# Mutating a nanobody against a single-stranded DNA-binding protein

The target was the single-stranded DNA-binding protein from Bacillaceae.

Target sequence: MLNQVTLIGRLTKDPDLMFTNSGVAYVKLFLAVQRPFKNNEGVNDVDFIPCTIWRKRAENTANYCHKGSLVAVTGRIQIRQFTNKEEEKVFVTEVVGEDLRFLKLESSRRQQEQKQQQTANQTP

Starting nanobody, numbered sequentially along the chain: EVQLVESGGGLVQAGGSLRLSCVASGIISSITALAWYRQPPGNERDWVATIHRTKTFYADSVKGRFTVSRDNAKNTLYLQMNSLEPEDTATYYCWDFSNDIWGQGTLVTVSS

A model of the two together, with the target as the first chain:
Amino acid sequence: MLNQVTLIGRLTKDPDLMFTNSGVAYVKLFLAVQRPFKNNEGVNDVDFIPCTIWRKRAENTANYCHKGSLVAVTGRIQIRQFTNKEEEKVFVTEVVGEDLRFLKLESSRRQQEQKQQQTANQTP
Amino acid sequence: EVQLVESGGGLVQAGGSLRLSCVASGIISSITALAWYRQPPGNERDWVATIHRTKTFYADSVKGRFTVSRDNAKNTLYLQMNSLEPEDTATYYCWDFSNDIWGQGTLVTVSS
Repeated sequence: MLNQVTLIGRLTKDPDLMFTNSGVAYVKLFLAVQRPFKNNEGVNDVDFIPCTIWRKRAENTANYCHKGSLVAVTGRIQIRQFTNKEEEKVFVTEVVGEDLRFLKLESSRRQQEQKQQQTANQTP
Repeated sequence: EVQLVESGGGLVQAGGSLRLSCVASGIISSITALAWYRQPPGNERDWVATIHRTKTFYADSVKGRFTVSRDNAKNTLYLQMNSLEPEDTATYYCWDFSNDIWGQGTLVTVSS
């Protein structure tokens, strides 16, 4: 059986590290993912996809990401079921992130390239 | 590489207090999550408390009685344990989430 998803998008807010009652680390976040086509108004709509990242990856996300960070999330789709206050079943679709990679922003890549050039050349 | 050393364990009567310390051999980043776990005799290791930056988290069984804190200048994690019960008897370990490093443990025995 196969359940796989890969998303590239930006965090909508600073991630906050949380812990379950048994001490397992997690972060809940929304990933802003732009659709690859324009709507009738000439703009690309954005999907806000709820993701949960677990354990060490959650700590890394909380420590090194911020609002607007560009990340790649790989994982699976999970459907969670709740009974709300009106005793109705509610289904929530989320991504359970199995991996999260910080993608280098153009400015961050330039900074790293400048640092590597300064170290390698030692001429500037 | 960080090494963790717990101290402050011992024998205490029920209702008493102890303060455990966990000293790191190197500098631990202020953004590293640090935790206390305990292993009661003959049982599996249970989570006790975690501190990440300024936020603290506790297992239900210790909430209100235990306080976790850290002193980044001293590279030290603390666990203040109040109103101790015999069920708190365990070997207490500190854990560095970032490096997946455990201390050697310190034994706490709570007598009735």

All structures and changes in binding described here were predicted by computation, and none was measured.

## 1. R53->S/F97->A/S98->D

The predicted affinity of the R53->S/F97->A/S98->D mutant sank below that of the starting design, the first baseline. In the binder's CDR3, F97 had rested against target F19, A25 and E59, while S98 hydrogen-bonded to target E59 and, through its backbone, K56. The mutant could not be placed reliably on the target. Alanine removed the ring and aspartate may have repelled E59, though the loss of R53 from CDR2 could also have mattered.

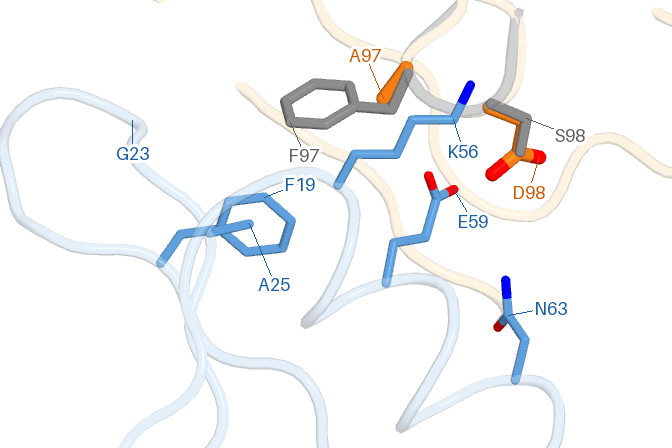
F97->A/S98->D is overlaid on the earlier pose near target F19, A25, K56 and E59, with old side chains gray, new ones orange and target residues blue. Throughout, dashed lines are the polar contacts of just the one model drawn; the text follows the consensus of the predictions, so the two can differ.

## 2. I31->Y/T32->I/S98->A

Judged against the baseline, I31->Y/T32->I/S98->A conferred diminished predicted binding. In CDR1, I31 had packed against N63 and Y64 of the target helix, whereas T32 only grazed target E59. No dependable pose emerged. Tyrosine may have been too bulky at position 31, and alanine lacked the hydroxyl that S98 had offered E59.

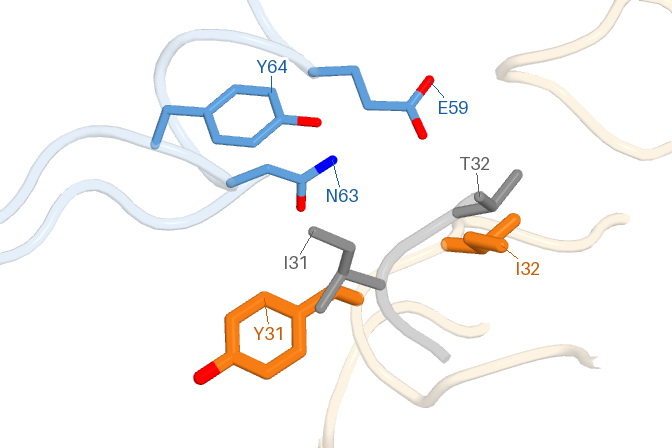
I31->Y/T32->I is shown beside target E59, N63 and Y64.

## 3. T32->D/F97->Y

Carrying T32->D/F97->Y, the modelled complex appeared less stable than the baseline. Both original residues had lain near target E59, and the new arrangement was uncertain. Aspartate plausibly brought like charges together, while tyrosine added a hydroxyl that might have been awkward to bury near target F19 and A25.

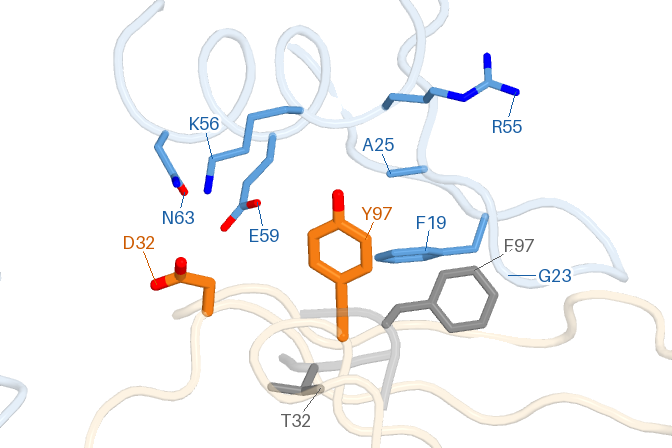
T32->D/F97->Y is shown with target F19, A25, E59 and N63.

## 4. A33->T/F97->V

With A33->T/F97->V, computed affinity was lowered relative to the baseline. A33 in CDR1 had hydrogen-bonded to target E59 through its backbone. Threonine could in principle do the same, but its branched side chain might hinder the approach, and valine might not span the space F97 had filled. Without a trustworthy pose, both explanations remained conjecture.

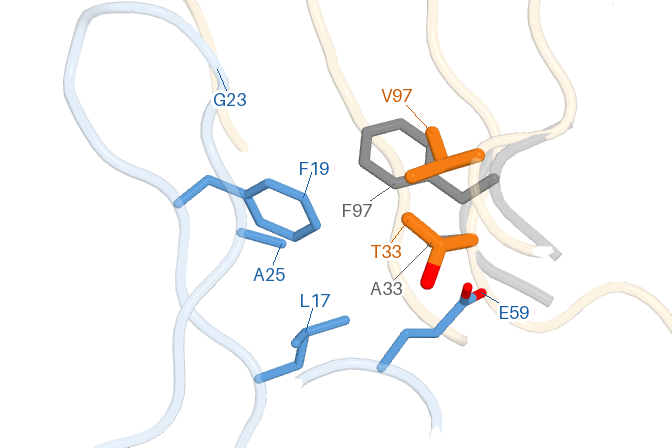
A33->T/F97->V is superimposed on the earlier pose beside target F19, A25 and E59.

## 5. T50->S/R53->K

T50->S/R53->K was predicted to be favorable for binding. Both positions lay in CDR2. S50 packed against target F19 as threonine had, with one methyl group fewer. R53 had merely brushed target A62 and N63, but K53 donated a hydrogen bond to the backbone of A62. That bond or an easier fit against F19 could have explained the gain, and both mutations passed into the new baseline.

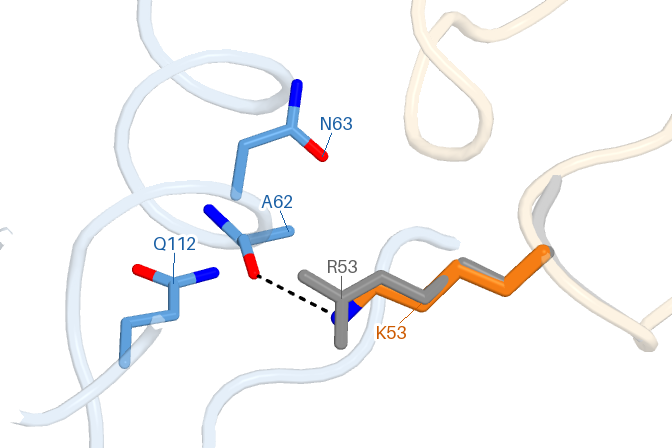
R53->K is shown near target A62 and N63, with the old binder laid onto the new pose.

## 6. K55->Y/F97->W

Once K55->Y/F97->W was in the sequence, expected affinity was much lower than the baseline's. K55 in CDR2 had formed a salt bridge with D16 in a target loop, an interaction that neutral tyrosine could not reproduce. Tryptophan may also have overfilled the space among target F19, A25 and E59, although the mutant's position was too uncertain to show this.

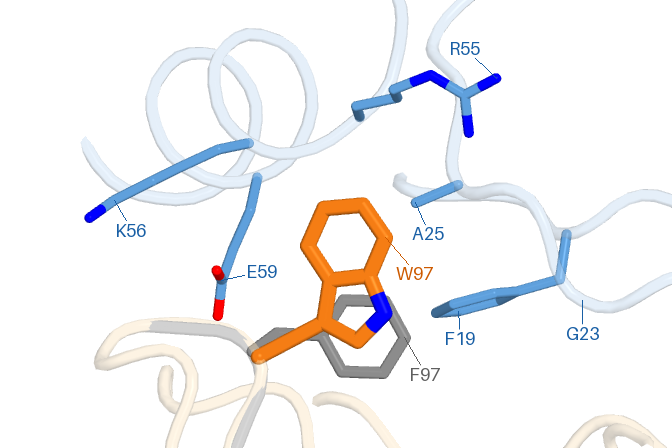
F97->W is overlaid on the earlier pose among target F19, A25, K56 and E59.

## 7. I31->T/K55->H/F57->W

The I31->T/K55->H/F57->W mutant's predicted affinity fell far below the baseline, and no convincing pose was found. Threonine offered less nonpolar surface to target Y64, and histidine, being mostly uncharged, was probably a poor partner for target D16. F57 in CDR2 had lain against M18 and F19 of a target strand, but the effect of enlarging it could not be separated from the other changes.

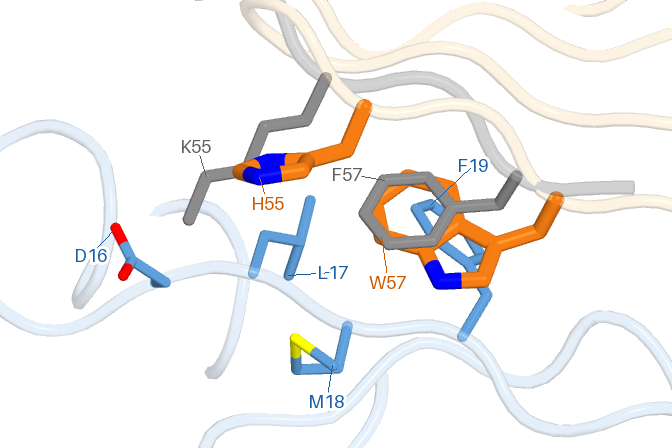
K55->H/F57->W is shown along target D16, L17, M18 and F19.

## 8. F57->Y/S98->L

Compared with the baseline, F57->Y/S98->L gave greatly diminished binding in the model. Tyrosine added only a hydroxyl to the ring that had met target M18 and F19, while leucine removed the hydroxyl that had bonded to target E59. Depriving that carboxylate of a partner was one plausible cost, but the new contacts could not be established.

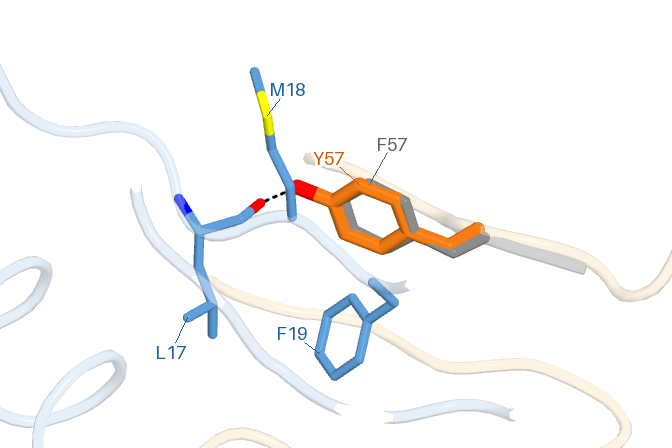
F57->Y is shown next to target L17, M18 and F19.

## 9. I31->H/K55->H/F57->V

With I31->H/K55->H/F57->V, the predicted complex looked less stable than the baseline, and its geometry was unresolved. Position 31, which had faced target N63 and Y64, became more polar, and position 55 lost its dependable charge opposite target D16. Valine probably covered less of target M18 and F19 than phenylalanine had.

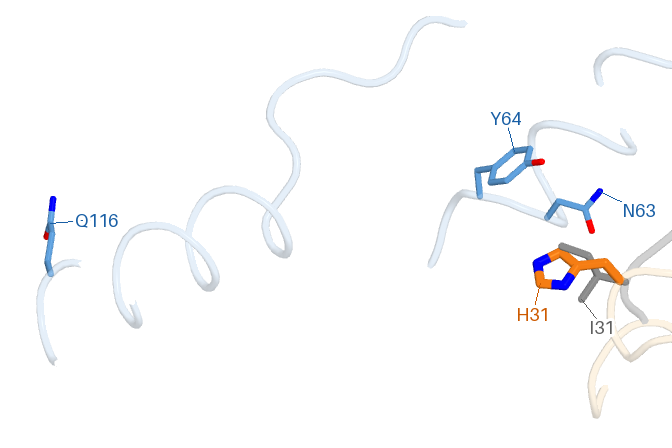
I31->H is shown beside target N63 and Y64.

## 10. T32->I/F57->D/S98->W

For T32->I/F57->D/S98->W, computed affinity was sharply lowered relative to the baseline. No reliable pose was obtained, but the old contacts suggested likely costs. Aspartate put a charge where a ring had met hydrophobic target M18 and F19, and tryptophan put great bulk where serine had bonded to target E59. T32 had made too little contact to suggest what isoleucine did.

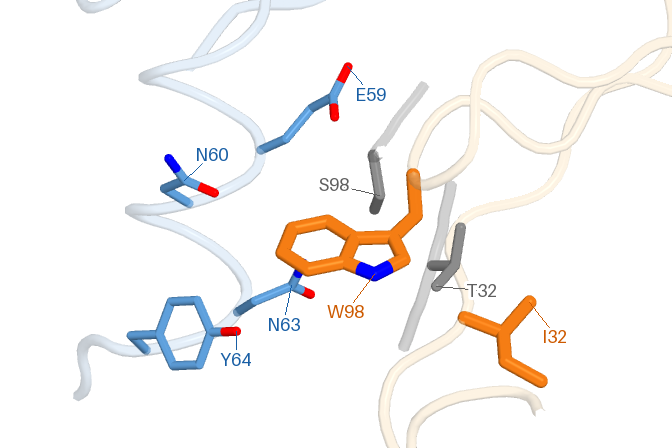
T32->I/S98->W is shown with target E59, N60, N63 and Y64.

## 11. F57->I/S98->G

F57->I/S98->G was predicted to be strongly unfavorable for binding, and it left the binder without a well-defined placement. Isoleucine kept position 57 hydrophobic but offered no flat aromatic face to target M18 and F19. Glycine gave up the side-chain bond to target E59 and may also have loosened CDR3, whose backbone had bonded to target K56 and E59.

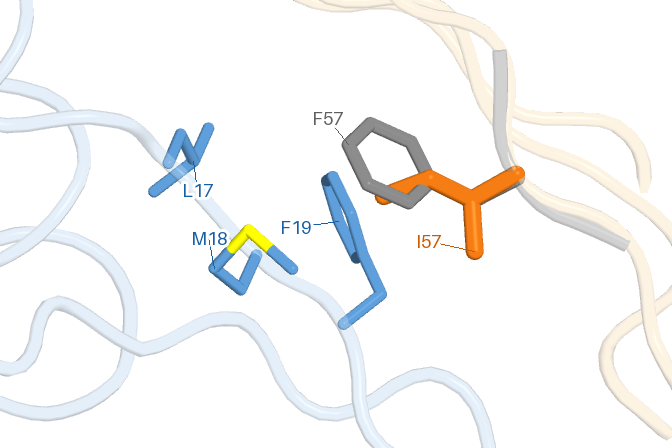
F57->I is laid onto the earlier pose beside target L17, M18 and F19.

## 12. H52->Y/F57->H

After H52->Y/F57->H was introduced, expected affinity was far lower than the baseline's. H52 in CDR2 had linked two parts of the target, touching L17 and hydrogen-bonding to N63. The longer tyrosine may not have fitted that spacing, and histidine at 57 presented a more polar ring to target M18 and F19. The model was too uncertain to confirm either idea.

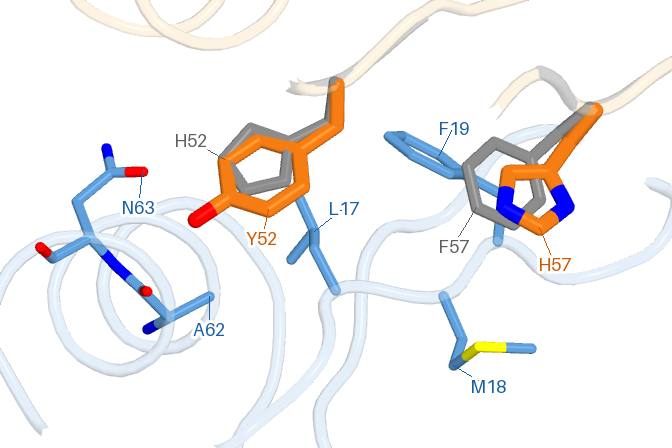
H52->Y/F57->H is overlaid on the earlier pose near target L17, M18, F19 and N63.

## 13. F57->W/F97->L

The F57->W/F97->L mutant's predicted affinity rose above the baseline. W57 retained the packing against target M18 and F19 and also reached L17. L97 lay against target K56 and E59, whereas F97 had met F19, A25 and E59. Elsewhere, binder W47 lost contact with target F19, and binder K53 lost its bond to target A62.

Broader coverage by tryptophan, or a good fit of leucine against the nonpolar stems of K56 and E59, may have outweighed these losses. This mutant became the baseline, which also showed that the setback of mutant 7 had not ruled out W57.

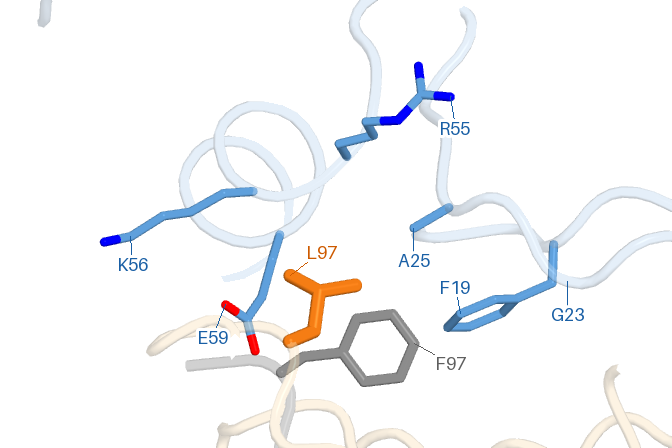
F97->L is shown among target F19, A25, K56 and E59.

## 14. S50->L/L97->N/S98->D

Judged against the new baseline, S50->L/L97->N/S98->D conferred much weaker predicted binding, with no credible pose. Leucine may have crowded target F19, which the small S50 had already touched. In CDR3, asparagine made a packing residue polar, and aspartate again replaced a hydrogen-bond donor to target E59 with a like charge.

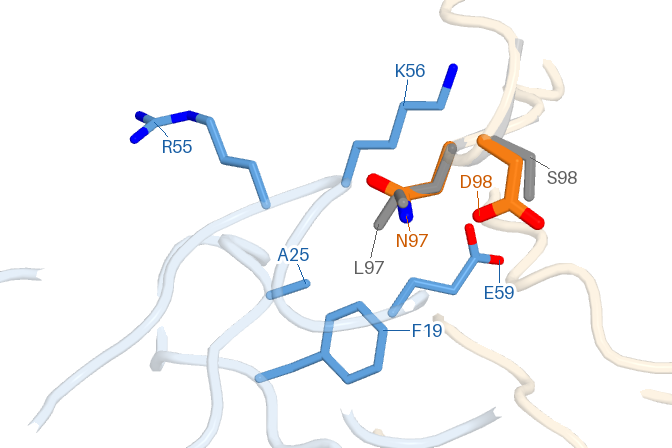
L97->N/S98->D is superimposed on the earlier pose near target F19, K56 and E59.

## 15. I31->L/K55->R/W57->F

Carrying I31->L/K55->R/W57->F, the modelled complex appeared more stable than the baseline. L31 preserved the backbone bond to target N63 and the packing against N63 and Y64. Binder R55 kept the salt bridge to target D16 and also packed against it, perhaps helped by its broad guanidinium group. The restored F57 no longer reached target L17, but binder W47 regained target F19, and binder K53 again bonded to the backbone of target A62.

All three mutations were carried forward, with none individually credited. Evidently, L97 did not need tryptophan at 57 to be well accommodated.

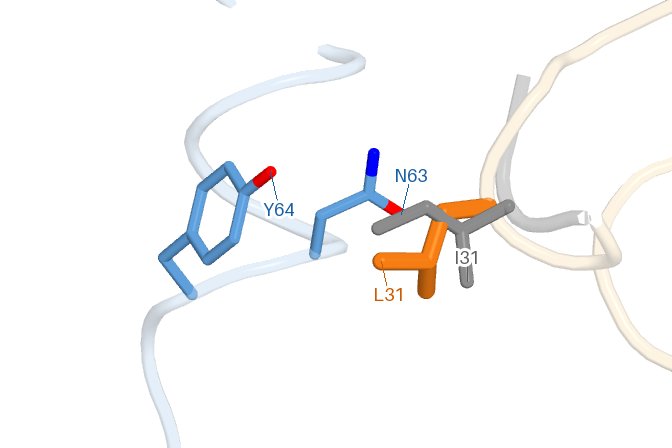
I31->L is shown against target N63 and Y64.

## 16. R55->H/S98->V

With R55->H/S98->V, the binder's computed affinity was lowered relative to the baseline. H55 scarcely reached target D16, and the salt bridge was gone. V98 touched target E59 but made neither of serine's hydrogen bonds, to E59 or K56. Binder L97 gained contact with target A25, while binder L31 lost target Y64. The new packing apparently did not repay the lost interactions.

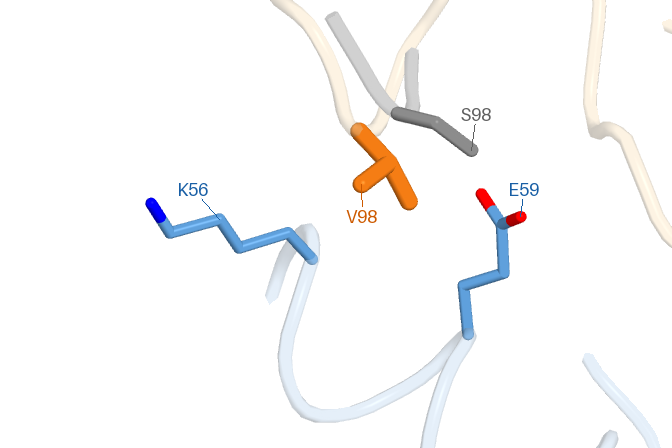
S98->V is shown beside target K56 and E59.

## 17. L31->A/S50->T

L31->A/S50->T was unfavorable for predicted binding. A31 still touched target N63 and kept its backbone bond there, but it no longer reached Y64. T50 packed against target F19 as serine had. The missing Y64 contact was the more visible explanation, although mutant 5 was also consistent with a preference for serine at 50.

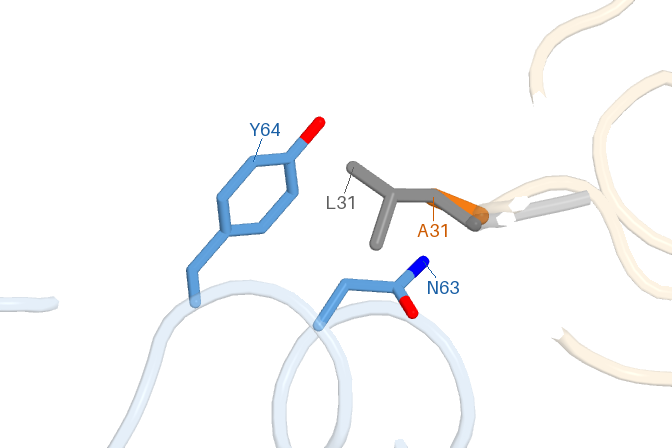
L31->A is shown with target N63 and Y64.

## 18. L31->V/S50->D/F57->E

Once L31->V/S50->D/F57->E was in place, expected affinity was far below the baseline, and the binding geometry was unclear. S50 and F57 had both contacted target F19, so the mutations probably required two carboxylates to shed water beside a hydrophobic ring. Valine also shortened the side chain that had reached target Y64.

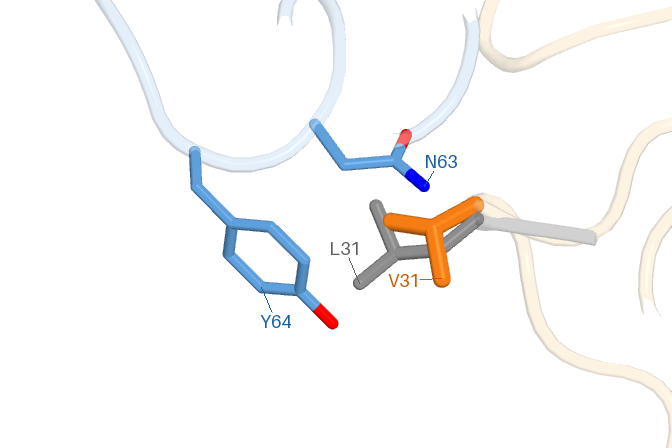
L31->V is laid onto the earlier pose next to target N63 and Y64.

## 19. H52->E/F57->W/S98->Q

The H52->E/F57->W/S98->Q mutant's predicted affinity dropped far below the baseline, and its contacts could not be assigned. Glutamate removed the ring that had linked target L17 and N63, while glutamine may have been too long to copy serine's bond to target E59. Because W57 had been tolerated in mutant 13, the other two mutations were the likelier causes.

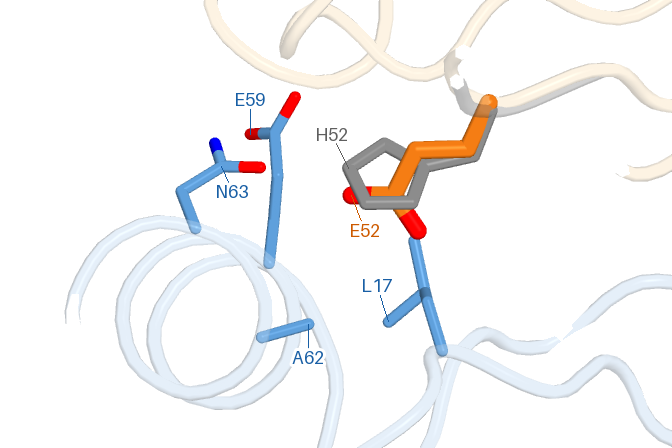
H52->E is overlaid on the earlier pose among target L17, E59, A62 and N63.

## The final design and the target's preferences

The best design overall was mutant 15: EVQLVESGGGLVQAGGSLRLSCVASGIISSLTALAWYRQPPGNERDWVASIHKTRTFYADSVKGRFTVSRDNAKNTLYLQMNSLEPEDTATYYCWDLSNDIWGQGTLVTVSS

It carried I31->L/T50->S/R53->K/K55->R/F97->L and was predicted to bind far better than the starting nanobody, although its interface was modelled with only moderate confidence.

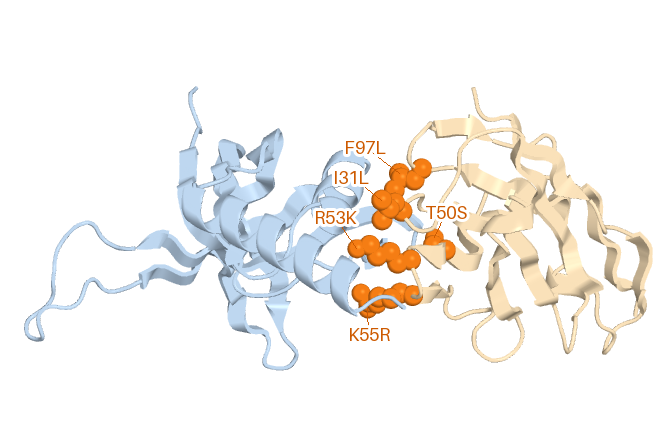
The whole final complex is shown with the target pale blue, the binder pale orange and the side chains that differ from the start as orange spheres.

Along target residues D16 to G23, the predictions favored a positive charge at binder position 55, with arginine in the best design, to pair with D16. Against target F19 they favored a small, neutral residue at 50 and phenylalanine or tryptophan at 57. The unmutated framework also took part, with binder W47 covering target F19 and N21 to G23, and binder Y37 bonding to the backbone of G23.

Along the target helix, they favored an aliphatic residue at binder position 31 long enough to reach Y64, lysine at 53 for the backbone of A62, and histidine at 52 to link N63 with L17. Target E59 was best served by the backbone of binder A33, leucine at 97 and serine at 98. Every mutant that replaced this serine fared worse.

Because mutations always came in groups, these preferences remained inferences. On that footing, the predictions argued against acidic residues near target E59 or F19, against losing the charge at binder position 55, and against very small, polar or oversized side chains at 97.